The chemical problem at this site is how to cover a patch of rings and small side chains that offers few polar groups to pair with. The target is a transcriptional regulator from Xanthomonadaceae, and its largely helical surface here presents a phenylalanine, a tyrosine, an isoleucine and several prolines, with charged residues nearby. The binder is a nanobody. Every structure below, and every gain, loss or tie, is a computational estimate rather than a measurement.

Target sequence: MKALDLAIEIAQGPAALARALGIKPPSIFGWYARKRIPAERCAAIEAATGVPRHALRPDIFPVPSLRGGVAGGSAIEAPPVQPSDPVTSKPI

Starting nanobody: QLQLVESGGGLVQAGGSLRLSCTASGSTGNMGWFRQGPGKEREFVAYINWSGSEIYYADSVKGRFTISRDNAKNTLYLQMNSLKSEDTAVYYCAAFYLLRGYRFVWGKGTRVTVSS

The predicted pose of the binder on its target:
């Protein structure tokens, strides 16, 4: 439930989070009573607060895989950020 | 230390009334009452926001229970009228504290037993 505490803090209160999600405030109290955020709410909480769904429900959502490290050699001398930083991100 | 302490529970005959209190050790925001009957999950009873302008009740208690608060005393109340045997439970206070962000806290509970 620490991830939910953070989401509430970012939203500036449980009532503010409830409004952002289109739900009533007692629903959030119910999540604490059950010690479980409904899986169907995790995407909306992430969209509203930036708290990742794998932090909200780690039993359901896997942590994204870590990429391999920086190529060997002079990693600590990372070059200055260039305007040519490629947006070569892949379709996913 | 953030604490909620319930009081006012006890044994009462069906049709009777009881008033629960919950005192918070600091400033609280939204508050509510939950209860847990024998062999059951903890269920929602009532909710109130800080100003008292937004109140919700579980369908099973509407018209019989009234939630209120006194912010000067950091105290939440539940007036329970027309009590039934199915109201037998441990009643828990719950709150969000406003100290350095929001912290959700449960009280330790107070037992209510309704005899027929």
């Amino acid at each position: 439930m620490k991830a939910l505490d953070l989401a509430i803090e970012i939203a500036q209160g449980p009532a503010a989070l409830a409004r952002a999600l289109g739900i009533k405030p007692p629903s959030i109290f119910g999540w604490y009573a059950r010690k479980r955020i409904p899986a169907e709410r995790c995407a909306a909480i992430e969209a509203a607060t930036g708290v990742p769904r794998h932090a909200l429900r780690p039993d359901i959502f896997p942590v994204p895989s870590l990429r391999g490290g920086v190529a060997g050699g002079s990693a600590i001398e990372a070059p200055p950020v260039q305007p040519s930083d490629p947006v070569t991100s892949k379709p996913i | 230390q953030l604490q909620l302490v319930e009081s006012g529970g006890g044994l009462v005959q069906a049709g009777g009334s009881l008033r629960l209190s919950c005192t918070a050790s600091g400033s609280t925001g939204n508050m509510g009452w939950f209860r847990q009957g024998p062999g059951k999950e903890r269920e929602f009873v009532a909710y109130i926001n800080w100003s008292g302008s937004e109140i919700y009740y579980a369908d099973s208690v509407k018209g019989r229970f009234t939630i209120s608060r006194d912010n000067a005393k950091n105290t939440l109340y539940l007036q329970m009228n027309s009590l039934k045997s199915e109201d037998t439970a441990v009643y828990y206070c719950a709150a969000f504290y406003l100290l350095r962000g929001y912290r959700f806290v449960w009280g330790k509970g107070t037992r209510v037993t309704v005899s027929s």

Numbering is sequential along each chain and follows no antibody scheme. Residues belong to the nanobody unless marked as the target's. Each mutant is built on and compared with the baseline, meaning the best design so far.

## Mutant 1: A94M

A94 sits against target F29. With methionine there, predicted affinity decreases, and the starting design remains the baseline. No reliable complex emerges, but the longer side chain plausibly lacks room beside the ring.

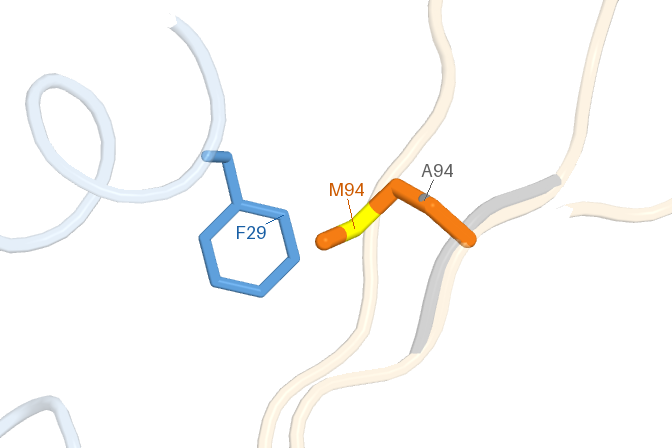
A94M on the earlier pose beside target F29, with the old side chain gray, the new one orange and target residues blue. Here and below, any dashes link polar atoms that lie close in one sampled model; the text follows the consensus of the predictions, so the two can differ.

## Mutant 2: L98A+G101R+R103E

G101 grazes target E9, while L98 and R103 have no lasting contacts. This combination ranks lower. Arginine near a glutamate looks attractive, but there is no dependable pose to show a salt bridge, and losing glycine may strain the loop.

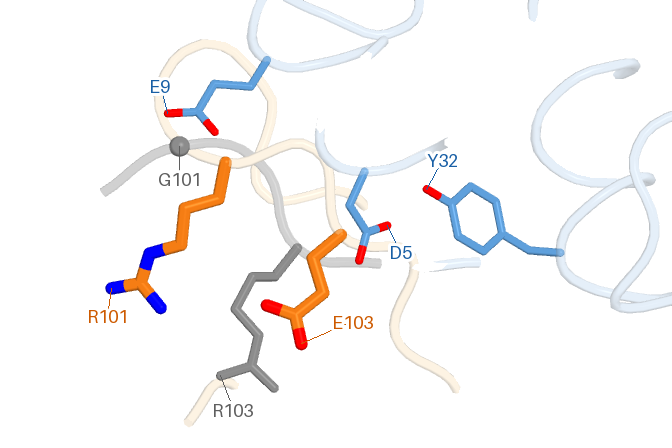
G101R and R103E on the earlier pose, with target D5, E9 and Y32.

## Mutant 3: N30R+Y47F+F104Y

All three original residues touch target F29; Y47 also meets target P25 and P26, and F104 meets target Y32. Predicted binding is weaker, with the binding mode unresolved. Arginine's bulk or either hydroxyl change could be responsible.

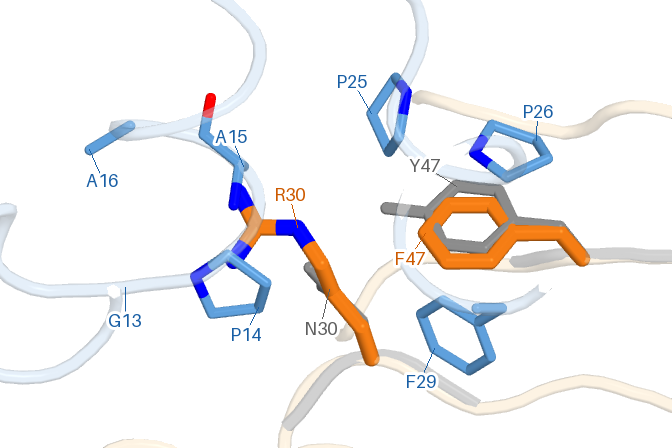
N30R and Y47F on the earlier pose, near target P14, P25, P26 and F29.

## Mutant 4: Y47R+E54R+Y102R

Y47 covers target P25, P26 and F29, and E54 brushes target P25. Y102 lies across target I8, Q12, G13 and P14, hydrogen bonding to that glutamine's backbone. The mutant is a poorer predicted binder and cannot be placed reliably. Trading rings for charges over mostly nonpolar surface is a likely cause.

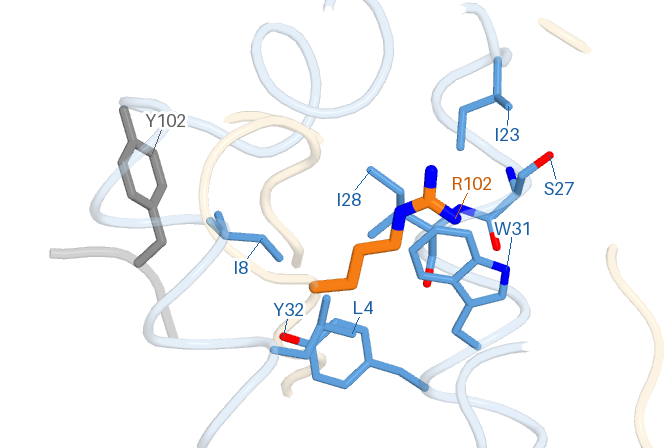
Y102R on the earlier pose, with target residues including I8, I28 and Y32.

## Mutant 5: N30D

N30 rests on target F29. Predicted affinity increases sharply with aspartate, making this the new baseline. D30 keeps that contact and adds target P14. Since the side chains are nearly the same size, charge or altered hydrogen bonding may position the loop better, though no salt bridge appears to explain so large a gain.

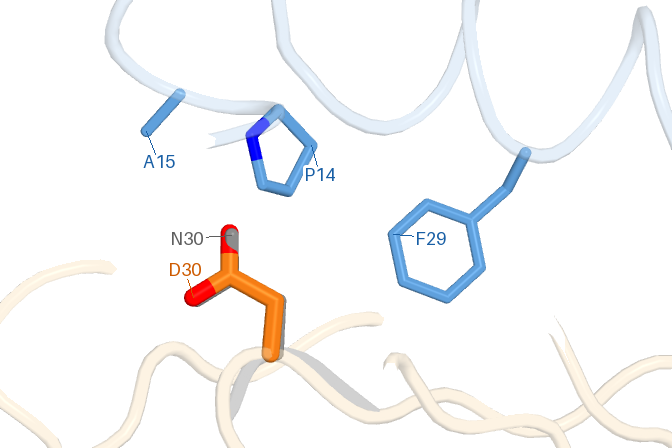
N30D with target P14, A15 and F29.

## Mutant 6: F96W+L99G+R103L

F96 nestles among target I8, P14, F29 and Y32, whereas L99 and R103 make no consistent contact. The result ranks far lower. W96 retains those partners and adds target I28, while G99 and L103 stay unengaged. Tryptophan may fit awkwardly despite touching more, or the other edits may unsettle the loop.

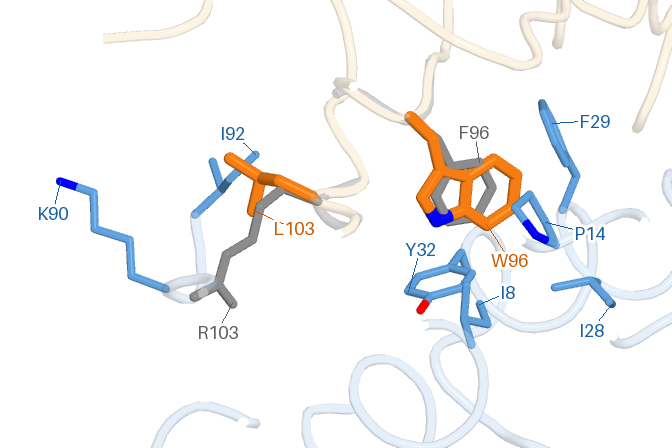
F96W and R103L, with the old binder on the new pose, near target I8, P14, I28, F29 and Y32.

## Mutant 7: A94L

Leucine replaces the alanine facing target F29. Predicted binding is much weaker. L94 still meets the ring, and Y102 gains a backbone hydrogen bond to target E9, but D30 loses target P14. Extra bulk probably disturbs the surrounding fit.

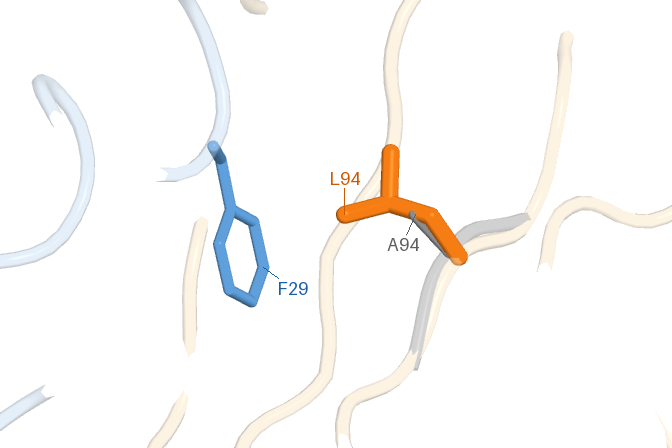
A94L beside target F29, with the old binder on the new pose.

## Mutant 8: L98Y+L99G+R100G

None of these loop residues holds a steady contact. Together the edits are expected to enhance affinity, and all join D30 in the baseline. Y98 only skims target E9, and neither glycine engages the target. Elsewhere, F96 reaches target I28 and Y102 forms a backbone hydrogen bond to target E9, while D30 loses target P14. Similar changes accompany the preceding losses, so the benefit may instead lie in loop conformation.

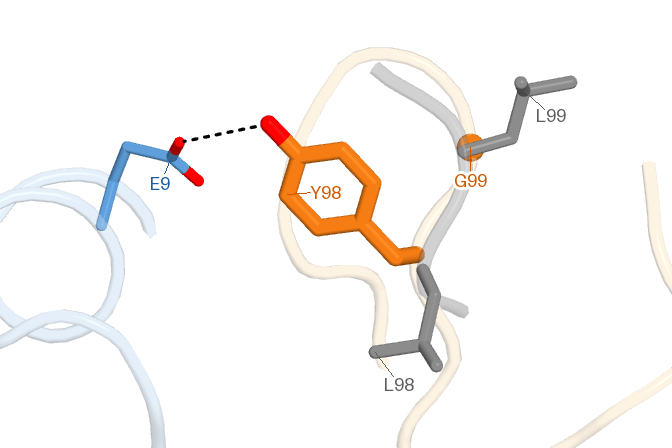
L98Y and L99G with target E9.

## Mutant 9: E54M+Y56W+F96V

E54 lightly touches target P25, Y56 lies along target K24, P25 and P26, and F96 contacts target I8, P14, I28, F29 and Y32. Predicted affinity decreases steeply, and no trustworthy pose results. Valine could leave a gap where the ring was, although W56 might also fit poorly.

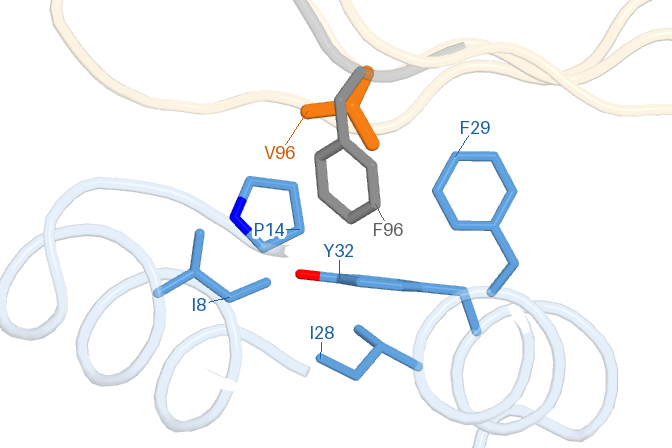
F96V with target I8, P14, I28, F29 and Y32.

## Mutant 10: M31I

M31 makes only glancing contact with target F29. The isoleucine version ranks lower. Its contact is just as marginal, so the interface offers no explanation; branching may affect the nanobody's own packing.

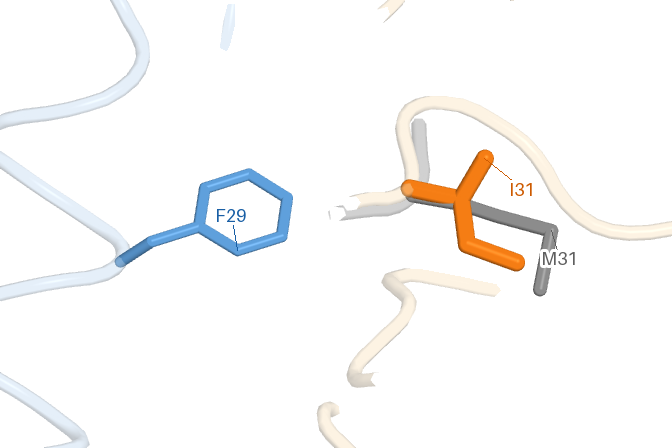
M31I beside target F29.

## Mutant 11: G29A+Y98R+G99L

Y98 skims target E9, and neither glycine has a regular partner. This is a better predicted binder and becomes the baseline. None of the new residues contacts the target steadily. D30 regains target P14, while F96 loses target I28 and Y102 loses its hydrogen bond to target Q12. Replacing glycines might steady the loops, but no single edit can take the credit.

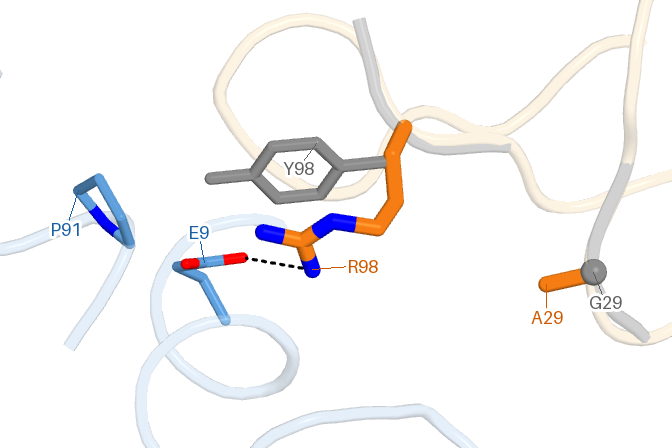
Y98R and G29A, with the old binder on the new pose, alongside target E9 and P91.

## Mutant 12: A94I

A94 still abuts target F29. Isoleucine is expected to reduce affinity greatly, although I94 keeps the contact. Methionine, leucine and isoleucine all trail alanine, which suggests that space matters more here than added hydrophobicity.

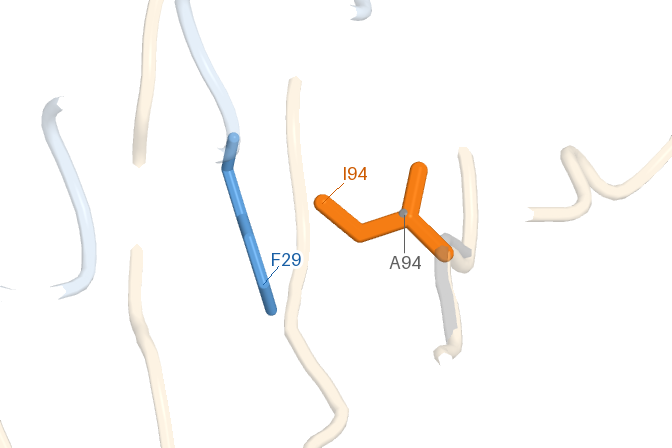
A94I beside target F29.

## Mutant 13: A29G+F96W+G100R

A29 has no stable contact, F96 meets target I8, P14, F29 and Y32, and G100 now grazes target E9. Predicted binding is far weaker. W96 keeps the same partners, G29 and R100 have no steady ones, and the nanobody shifts. Y102 recovers its hydrogen bond to target Q12 as D30 leaves target P14. An oversized ring would fit both tryptophan results, but neither isolates that edit.

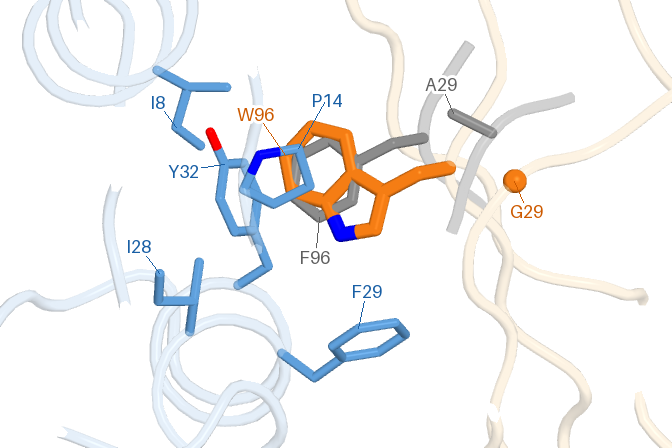
F96W and A29G with target I8, P14, I28, F29 and Y32.

## Mutant 14: D30T

D30 touches both target P14 and F29. With threonine, the design ranks much lower. The pose moves, T30 holds only target F29, and F96 picks up target I28. Neutral asparagine and threonine both trail aspartate, pointing to a role for the carboxylate, though threonine's branching may also hurt.

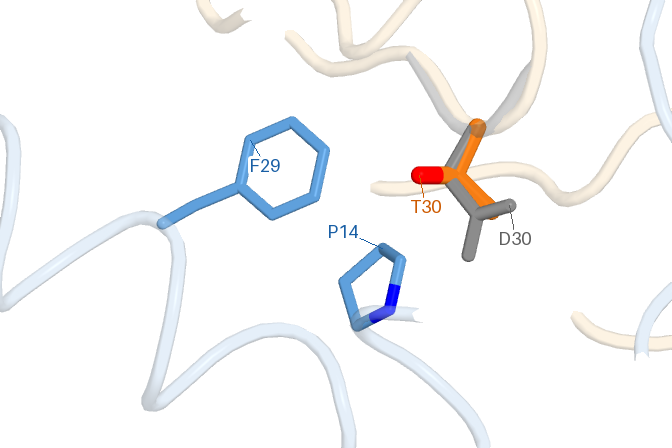
D30T beside target P14 and F29, with the old binder on the new pose.

## Mutant 15: R98A+G101N+F104W

R98 lacks a steady partner, G101 brushes target E9, and F104 presses against target F29 and Y32. A large decrease in predicted affinity follows, with no convincing placement on the target. Crowding at 104 and lost backbone freedom at 101 are both plausible.

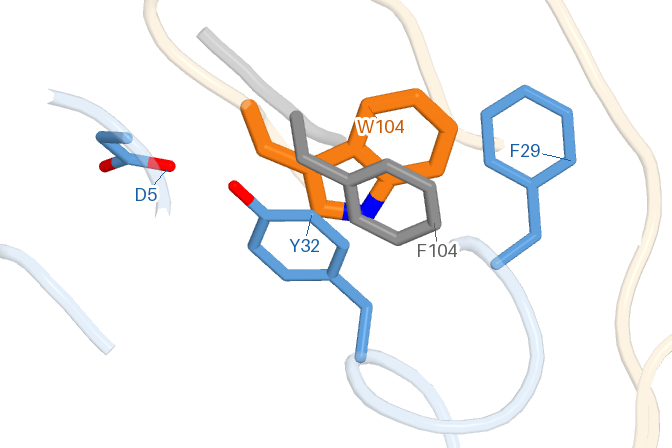
F104W with target D5, F29 and Y32.

## Mutant 16: Y97A+R98A+G100R

Y97 and R98 have no persistent contacts, and G100 just reaches target E9. Predicted affinity is essentially unchanged, so the baseline stays. The replacements make no steady contacts, suggesting that this stretch tolerates varied side chains.

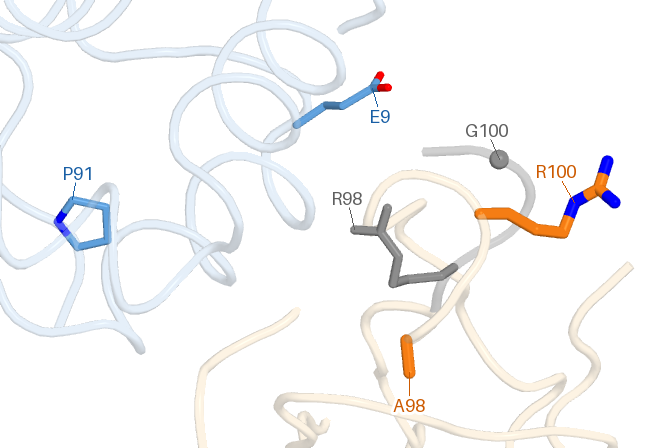
R98A and G100R with target E9 and P91.

## The resulting design

The best design is mutant 11, a far better predicted binder than the start, with a confidently modelled interface. Its net edits are G29A+N30D+L98R+R100G, since position 99 returns to leucine.

Final sequence: QLQLVESGGGLVQAGGSLRLSCTASGSTADMGWFRQGPGKEREFVAYINWSGSEIYYADSVKGRFTISRDNAKNTLYLQMNSLKSEDTAVYYCAAFYRLGGYRFVWGKGTRVTVSS

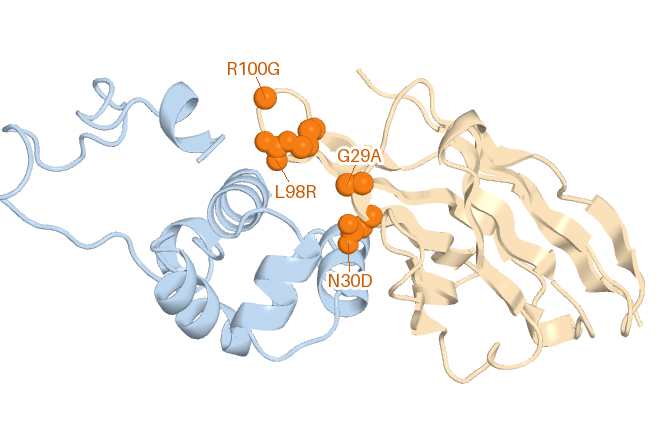
The whole final complex, with the target pale blue, the nanobody pale orange and side chains that differ from the start as orange spheres.

The predictions favor a closely fitted aromatic surface around target F29. F96 and F104 cover that ring and target Y32, while Y102 spans target I8, Q12, G13 and P14. F44, Y47 and Y56 gather around target P26, F34 and W106 meet target A33, and E41 forms a salt bridge with target R34. These roles rest on modelled contacts, since none of these residues is edited alone.

The clearest preferences are aspartate at 30, a small alanine at 94, and methionine over isoleucine at 31. Positions 97 to 100 allow variation and seem to act indirectly. For predicted affinity, avoid larger hydrophobic residues at 94. On the less direct evidence of combined edits, also avoid resizing F96 or F104, replacing G101, or exchanging Y47 and Y102 for arginine.